# Design review: a minibinder against mono-oxygenase ydhR

The starting design is a helical minibinder of 94 residues that rests its second and third helices against mono-oxygenase ydhR from Pseudomonadota.

Target sequence: MITAIVNFKLPADIDAQKAAELFKGSAPKYRGMKGLVRKYYLFDAEKRIGGGVYLWKSKADAEAVYTPQWQAYIAERYGAPPEIRYFETSVVVDNETDTILADAA

Starting design: GEAEKRAKLRELAAAYNDFEKAGLPLVAQLRTLRDKNRGGDKALVESLKKQFLKLFADIFEAIMDFQGEYGQEDSQDLMDRANAVYDGYAEATS

A model of the two together, with the target as the first chain:
């Protein structure tokens, strides 16, 4: 599994309430998306940073979504290109389902 | 069901055609300005870029919305075509 942390600068007129409204409107686009296990929407009001934490089954699944075209779409909507950082994710603990997900290796 | 999905797909294809009809002339204008070495008209170039990027973002979002509800299979051709138009824009503005 791989985690992608995606961050982008937010326009000055987006506060916490507006960000939450935009994120709720965006959420259906990611429902059922191939290889996407989970997505967390992120907001930092002080630094004016929005984004997402994405847990992907594979890097290939993530890269199929984070295309130059998708990055241009994000830049148009939010006013700046996204920054994307990848972290290998060998273990996930989920206390709501009483599960530990681990890579076979 | 299937009838609803097909009706929505036809609407999406019409929206794509509107995007292509408006967007390709903007790409052509940007390419002409670059090829004639007139990229120094920054206000015109920037206006054309903004117009194109808005049109592209709108159709990209509409296709993503469809894919979120119905999956990628029936609309992937439209996404590939929209992305190809964007690639022409990226080349014309490089």
């Amino acid at each position: 599994m791989i985690t992608a942390i995606v961050n982008f600068k937010l326009p000055a007129d987006i506060d916490a309430q507006k960000a939450a409204e935009l994120f709720k409107g965006s959420a259906p686009k990611y429902r059922g998306m191939k290889g996407l296990v989970r997505k967390y929407y992120l907001f930092d009001a002080e630094k004016r940073i929005g984004g997402g934490v994405y847990l992907w089954k594979s890097k290939a699944d993530a890269e199929a979504v984070y295309t130059p075209q998708w990055q241009a779409y994000i830049a148009e909507r939010y006013g700046a290109p996204p920054e994307i950082r990848y972290f290998e994710t060998s273990v996930v603990v989920d206390n709501e389902t009483d599960t530990i997900l681990a890579d076979a290796a | 069901g299937e009838a609803e999905k097909r009706a929505k797909l036809r609407e999406l294809a019409a929206a794509y055609n509107d995007f292509e009809k408006a967007g390709l002339p903007l790409v052509a204008q940007l390419r002409t300005l670059r090829d004639k070495n007139r990229g120094g008209d920054k206000a015109l170039v920037e206006s054309l870029k903004k117009q194109f990027l808005k049109l592209f973002a709108d159709i990209f979002e509409a296709i993503m919305d469809f894919q979120g509800e119905y999956g990628q299979e029936d609309s992937q051709d439209l996404m590939d075509r929209a992305n190809a138009v964007y690639d022409g824009y990226a080349e014309a503005t490089s």

On the binder's helix 2, Phe56, Ala57, Phe60 and Met64 cover a patch formed by the target's Lys29, Gln69, Trp70, Tyr73 and Glu76. The binder's Asp58 and Glu61 form salt bridges with target Arg77, and its Asp65 forms one with target Lys29. From helix 3, the binder's Asn83, Tyr86 and Asp87 gather around target Gln69.

All structures and outcomes here come from computational prediction, and none has been measured. Each variant edits the parent, meaning the best binder design so far.

## 1. Lys54→Arg and Tyr86→Phe

Lys54 on helix 2 sits near the like charge of target Arg77, while Tyr86 lies against target Gln69 and Ala72. Predicted binding is about the same, and the parent stays. Arg54 forms a salt bridge with target Glu76, and Phe86 keeps the tyrosine's contacts while adding target Pro68. The hydroxyl at position 86 seems dispensable, unless the two edits offset each other.

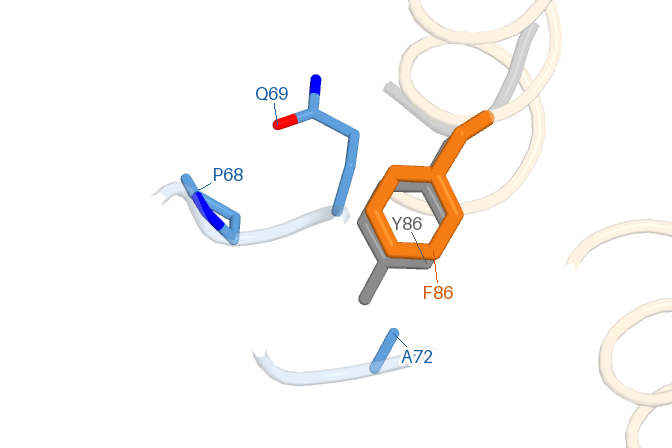
Tyr86→Phe beside target Pro68, Gln69 and Ala72, with the old side chain gray, the new one orange and target residues blue. Only one of the repeated predictions is pictured each time, with dashes for its possible hydrogen bonds; some don't hold up in repeat predictions, and the text doesn't count them.

## 2. Glu61→Trp and Tyr86→Asp

Glu61 packs against and hydrogen-bonds to target Tyr73, besides pairing with Arg77; Tyr86 covers target Gln69 and Ala72. The variant is predicted to bind far worse. It has no reliable pose from which to read contacts, but losing the acid at 61 or the ring at 86 could plausibly be responsible.

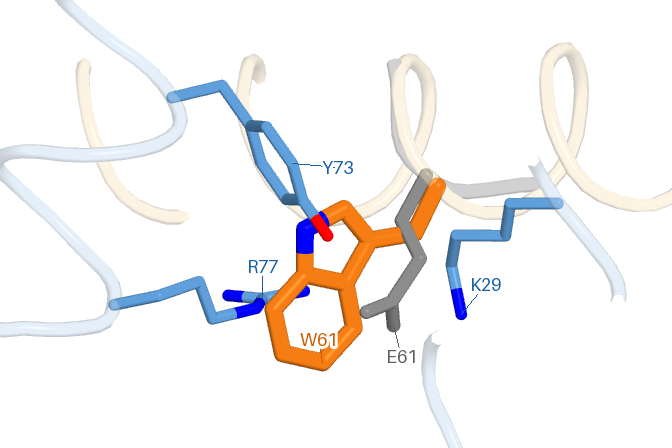
Glu61→Trp overlaid on the parent's pose, with target Lys29, Tyr73 and Arg77.

## 3. Ala57→Leu and Asp65→Val

Ala57 sits against target Tyr73 and Glu76 and makes a backbone hydrogen bond to Arg77, while Asp65 pairs with target Lys29. Binding is predicted to be far worse, and the binder cannot be placed with confidence. Leucine may be too large for the alanine's space, and valine cannot form a salt bridge.

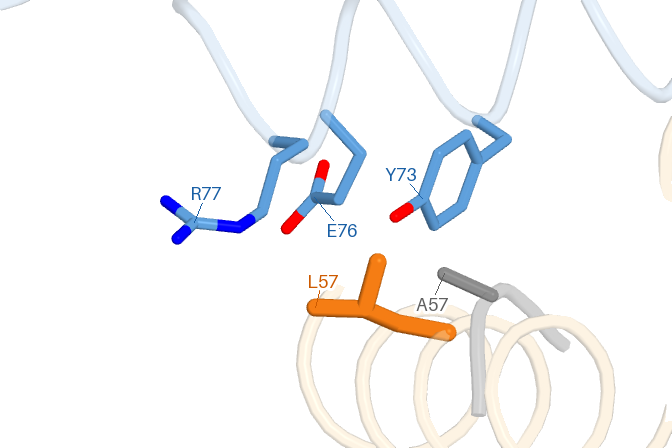
Ala57→Leu with target Tyr73, Glu76 and Arg77.

## 4. Glu61→Gln and Tyr86→Asp

An amide replaces the acid that meets target Tyr73 and Arg77, and an acid replaces the ring on target Gln69 and Ala72. This variant is predicted to bind far worse, with no dependable pose. Preserving side-chain size at 61 is not enough here, which suggests that the lost charge, Asp86 or both are at fault.

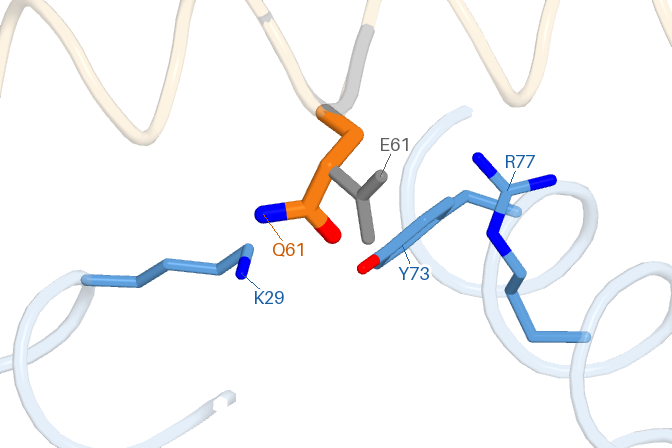
Glu61→Gln overlaid on the parent's pose, with target Lys29, Tyr73 and Arg77.

## 5. Asn17→Asp and Leu53→Lys

Asn17 on helix 1 has no consistent target contact, and Leu53 on helix 2 only grazes target Glu76. The variant is predicted to bind better and becomes the parent, carrying both edits forward.

Neither new residue gains a contact. Elsewhere, the binder's Lys54 is no longer close to target Arg77, and its Ala57 stops packing against target Tyr73. Lysine may suit the nearby target Glu76, and relief of charge repulsion may help, but the contacts do not establish which edit matters.

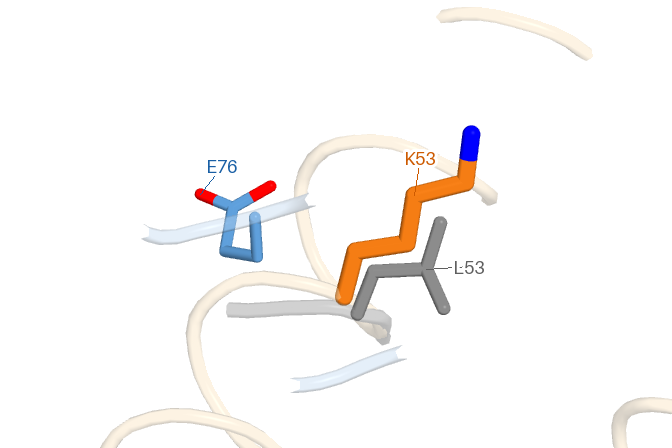
Leu53→Lys with target Glu76.

## 6. Asp58→Asn and Asn83→Arg

Asp58 pairs with target Arg77, and Asn83 rests on target Gln69. The prediction is for worse binding. Asn58 holds only a hydrogen bond to that arginine, Arg83 stays on the glutamine, and the binder's Met64 loses a contact it makes with target Tyr30 in the parent. Giving up the charge pair is a likely cost, though added bulk at 83 may contribute.

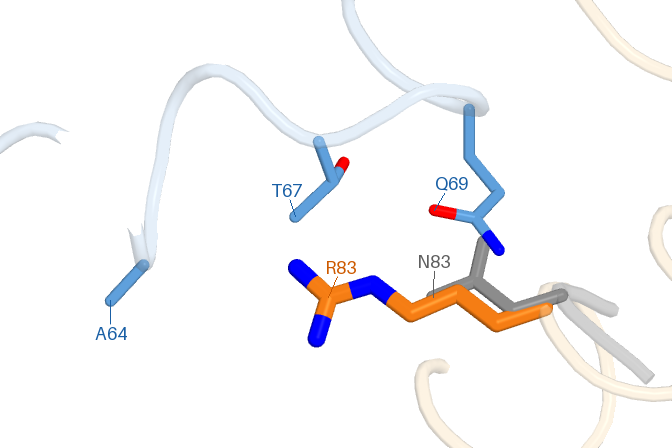
Asn83→Arg with target Ala64, Thr67 and Gln69.

## 7. Ala57→Gly and Asp87→Trp

Ala57 touches target Glu76 and makes its backbone bond to Arg77; Asp87 hydrogen-bonds to target Gln69. The result is predicted to bind far worse. Gly57 keeps only the backbone bond, and Trp87 trades the hydrogen bond for packing on target Pro68 and Gln69. The binder's Glu61 and Met64 lose their packing on target Lys29 and Tyr30, respectively, and its Lys54 again approaches target Arg77, so helix 2 may have shifted.

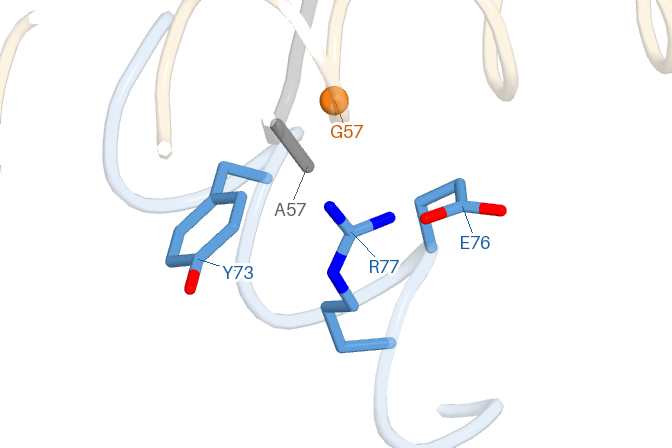
Ala57→Gly with target Tyr73, Glu76 and Arg77.

## 8. Lys54→Asn and Asp65→Glu

Lys54 lightly brushes target Glu76, while Asp65 both packs against target Lys29 and pairs with its charge. Predicted binding is worse. Asn54 remains marginal to the interface, and Glu65 keeps the packing without the salt bridge. The extra methylene probably carries the carboxylate out of position.

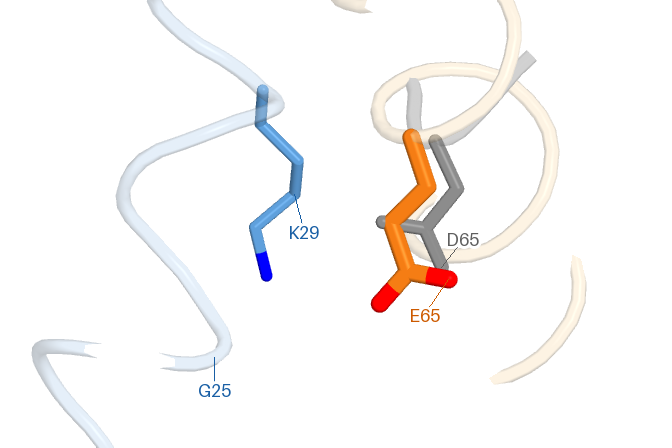
Asp65→Glu with target Gly25 and Lys29.

## 9. Lys54→Arg and Asn83→His

In the parent, Lys54 just reaches target Glu76 and Asn83 lies on target Gln69. This pair is predicted to bind worse. Arg54 makes no salt bridge this time, and His83 adds target Thr67 while the binder's Met64 leaves target Tyr30. The same loss accompanies Arg83 in variant 6, hinting that a larger residue here disturbs how the binder sits.

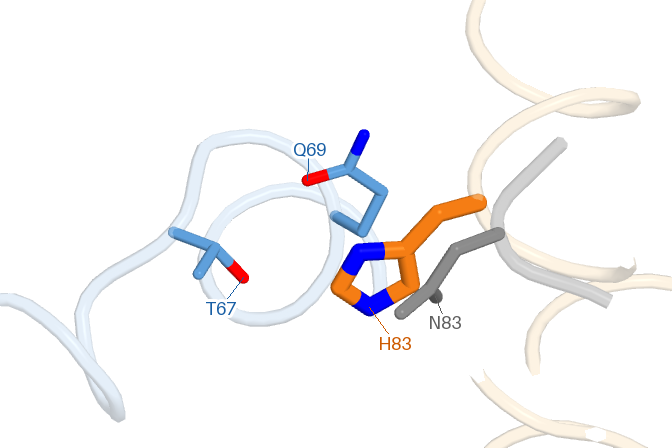
Asn83→His with target Thr67 and Gln69.

## 10. Lys53→Asn and Tyr86→Glu

Lys53 skims target Glu76, and Tyr86 spans target Gln69 and Ala72. Together the edits make predicted binding worse. Asn53 packs against that glutamate and the binder's Asn83 gains a backbone hydrogen bond to target Gln69, but Glu86 lets go of target Ala72. Losing the ring, or the positive charge at 53, may outweigh the new contacts.

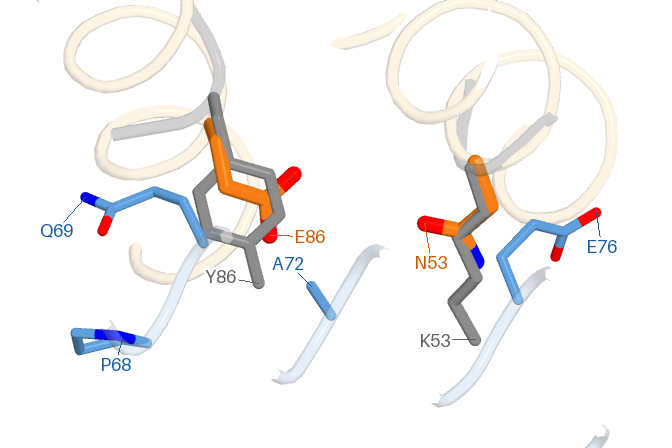
Tyr86→Glu and Lys53→Asn with target Pro68, Gln69, Ala72 and Glu76.

## 11. Ala57→Arg and Asn83→Tyr

Ala57 lies by target Glu76 and Arg77, and Asn83 by target Gln69. The variant is predicted to bind far worse. Arg57 packs against target Tyr73 and Glu76, and Tyr83 hydrogen-bonds to target Thr67. However, target Arg77 loses both the backbone bond and its salt bridge with binder Asp58, and the binder's Phe60 and Glu61 each lose some packing. Crowding and a positive charge near the target's arginine are plausible causes.

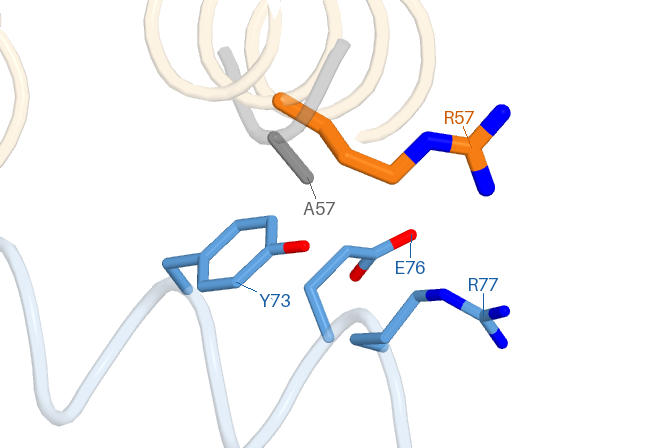
Ala57→Arg with target Tyr73, Glu76 and Arg77.

## 12. Ala57→Ser and Tyr86→Arg

Ala57 meets target Glu76 and Arg77, while Tyr86 rests on target Gln69 and Ala72. Far worse binding is predicted. Ser57 keeps the glutamate contact but lacks the backbone hydrogen bond, and Arg86 touches only the glutamine. These modest changes do not fully explain so large a drop, though both sites may prefer less polar side chains.

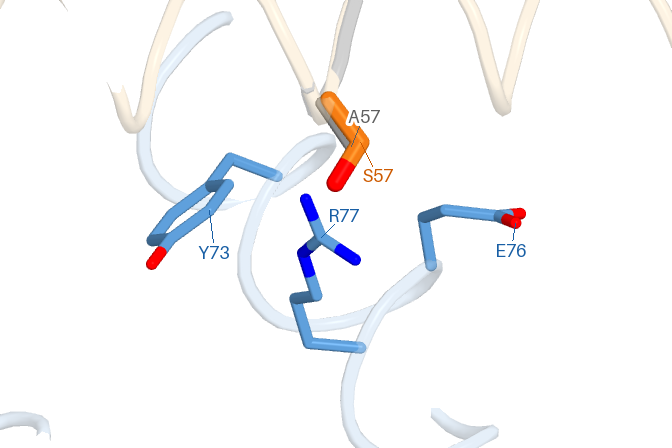
Ala57→Ser with target Tyr73, Glu76 and Arg77.

## 13. Lys53→Tyr and Phe60→Tyr

Lys53 has a glancing contact with target Glu76, and Phe60 nestles among target Gln69, Trp70 and Tyr73. The variant is predicted to bind far worse. Tyr60 keeps the same neighbors and Tyr53 packs against the glutamate, so the contacts offer no explanation. Burying a hydroxyl without a partner at 60 could be costly, as could removing the charge at 53.

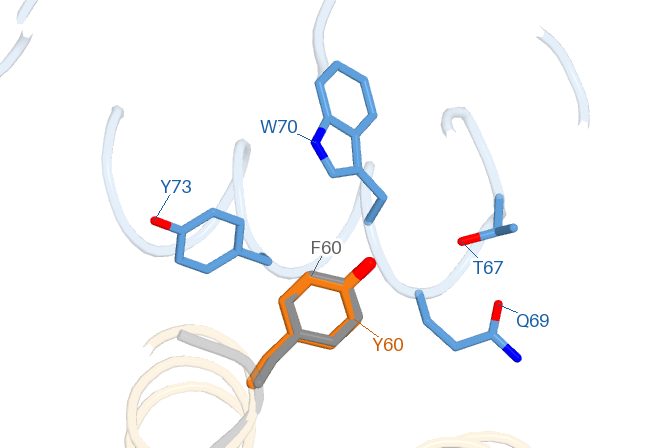
Phe60→Tyr with target Thr67, Gln69, Trp70 and Tyr73.

## 14. Ala57→Tyr and Asp65→Glu

Ala57 adjoins target Glu76 and Arg77, and Asp65 pairs with target Lys29. Predicted binding is far worse. Tyr57 packs on target Ala72, Tyr73 and Glu76 and hydrogen-bonds to the backbone of Ala72. Meanwhile, the salt bridges from binder positions 58 and 65 disappear, along with Met64's contact with target Tyr30. The ring may make its contacts at its neighbors' expense, compounding the effect of the longer acid.

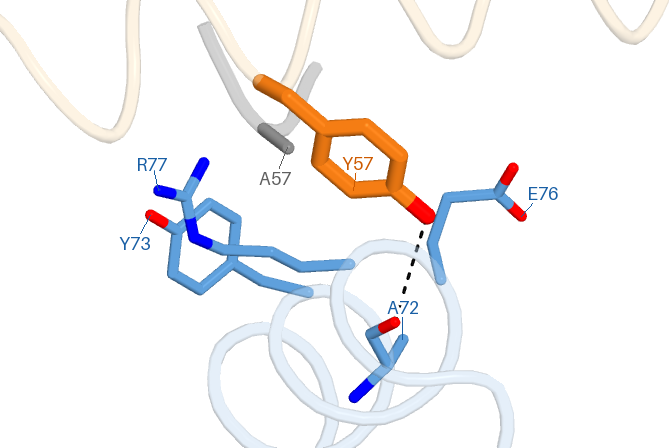
Ala57→Tyr with target Ala72, Tyr73, Glu76 and Arg77.

## 15. Glu61→Arg and Asp65→Met

In this parent, Glu61 bridges target Lys29 and Arg77 and hydrogen-bonds to Tyr73, while Asp65 pairs with the same lysine. The variant is predicted to bind far worse. Arg61 still packs against target Tyr73 but brings a positive charge close to Arg77, and Met65 only grazes target Gly25. The binder's Asp58 also loses its salt bridge. This basic patch of the target appears to need acidic partners.

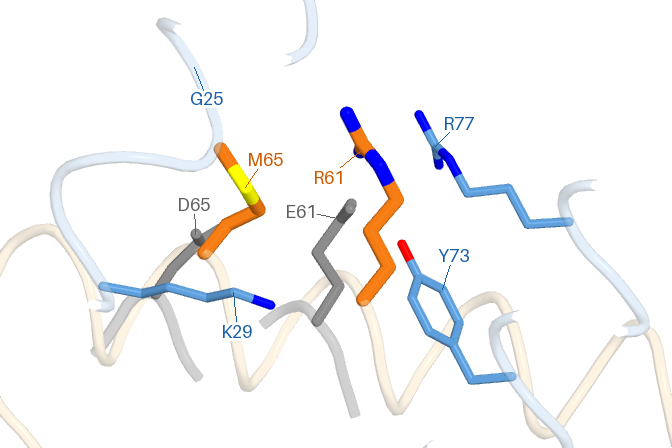
Glu61→Arg and Asp65→Met with target Gly25, Lys29, Tyr73 and Arg77.

## 16. Leu55→Ile and Glu61→Asp

Leu55 on helix 2 makes no lasting target contact, whereas Glu61 engages target Lys29, Tyr73 and Arg77. Binding is predicted to be better, and both edits pass into the new parent.

Asp61 keeps both salt bridges and the hydrogen bond, and adds packing against target Arg77. The shorter acid may fit more snugly between the basic residues. Ile55 still has no consistent contact, but an indirect contribution cannot be excluded.

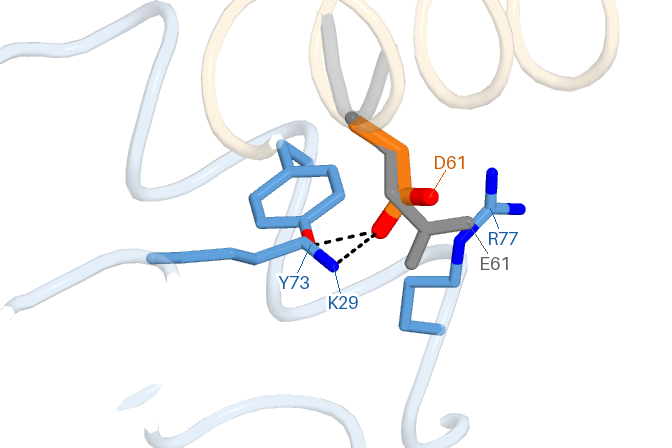
Glu61→Asp with target Lys29, Tyr73 and Arg77.

## 17. Asp65→Glu and Gly68→Gln

Asp65 pairs with target Lys29, and Gly68 on helix 2 faintly touches target Pro28, Lys29 and Arg31. This variant is predicted to bind far worse. Gln68 hydrogen-bonds to the backbone of target Pro28 and Arg31, but Glu65 loses the salt bridge. The binder's Asp61 and Met64 stop packing against target Lys29, and Met64 also leaves target Tyr30. The new bonds apparently cannot repay the loosened hold on the lysine.

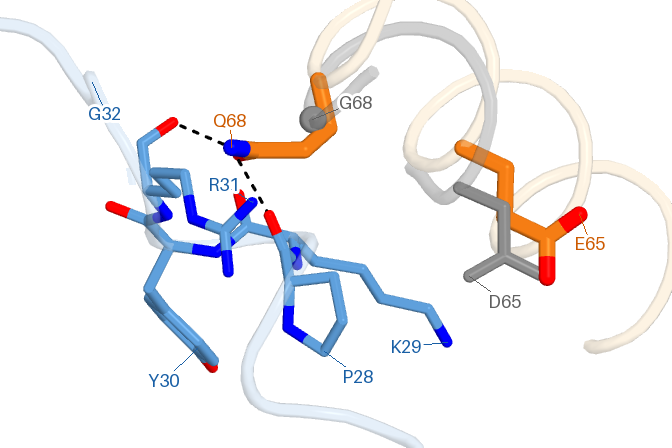
Gly68→Gln and Asp65→Glu with target Pro28, Lys29, Tyr30, Arg31 and Gly32.

## The final design

The best design is variant 16, which carries Asn17→Asp, Leu53→Lys, Leu55→Ile and Glu61→Asp. It is predicted to bind far better than the starting design, and its interface is modelled with confidence.

Final sequence: GEAEKRAKLRELAAAYDDFEKAGLPLVAQLRTLRDKNRGGDKALVESLKKQFKKIFADIFDAIMDFQGEYGQEDSQDLMDRANAVYDGYAEATS

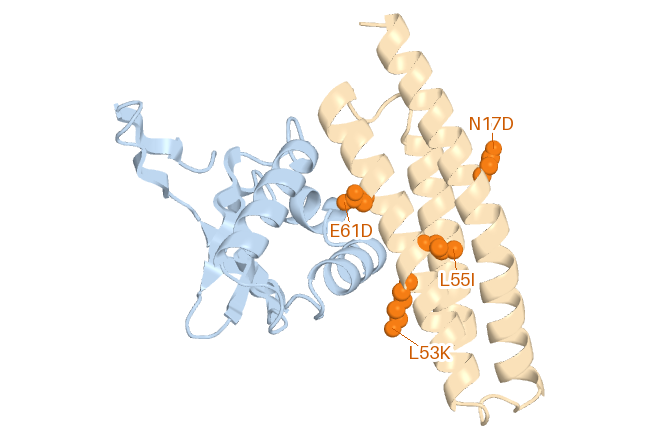
The final complex, with the target pale blue, the binder pale orange and the side chains that differ from the start as orange spheres.

## What this target wants from a binder

The predictions favor acids facing target Lys29 and Arg77, beside a nonpolar patch. Aspartate at binder position 61 reaches both charges and hydrogen-bonds to target Tyr73. Aspartate also suits 65, where glutamate loses the salt bridge every time. Asp58 may be worth keeping, although its salt bridge is not among the final design's main contacts.

The binder's Phe56 rests on target Gln69, its Phe60 on target Gln69, Trp70 and Tyr73, and its Met64 on target Lys29, Tyr30 and Tyr73. Alanine is favored at 57, where every replacement comes with far worse predicted binding. On helix 3, the favored arrangement around target Gln69 is a compact Asn83, a hydrogen-bonding Asp87 and an aromatic ring at 86 that also covers target Ala72. Lysine at binder position 53, near target Glu76, may help too.

Because every variant pairs two edits, these single-position preferences remain inferences. With that limit, the predictions argue against removing the acids at 61 and 65, enlarging 57 or 83, adding a hydroxyl at 60 or placing a charge at 86. They also disfavor new contacts at the rim that come at the cost of those with target Lys29, Tyr30 and Arg77.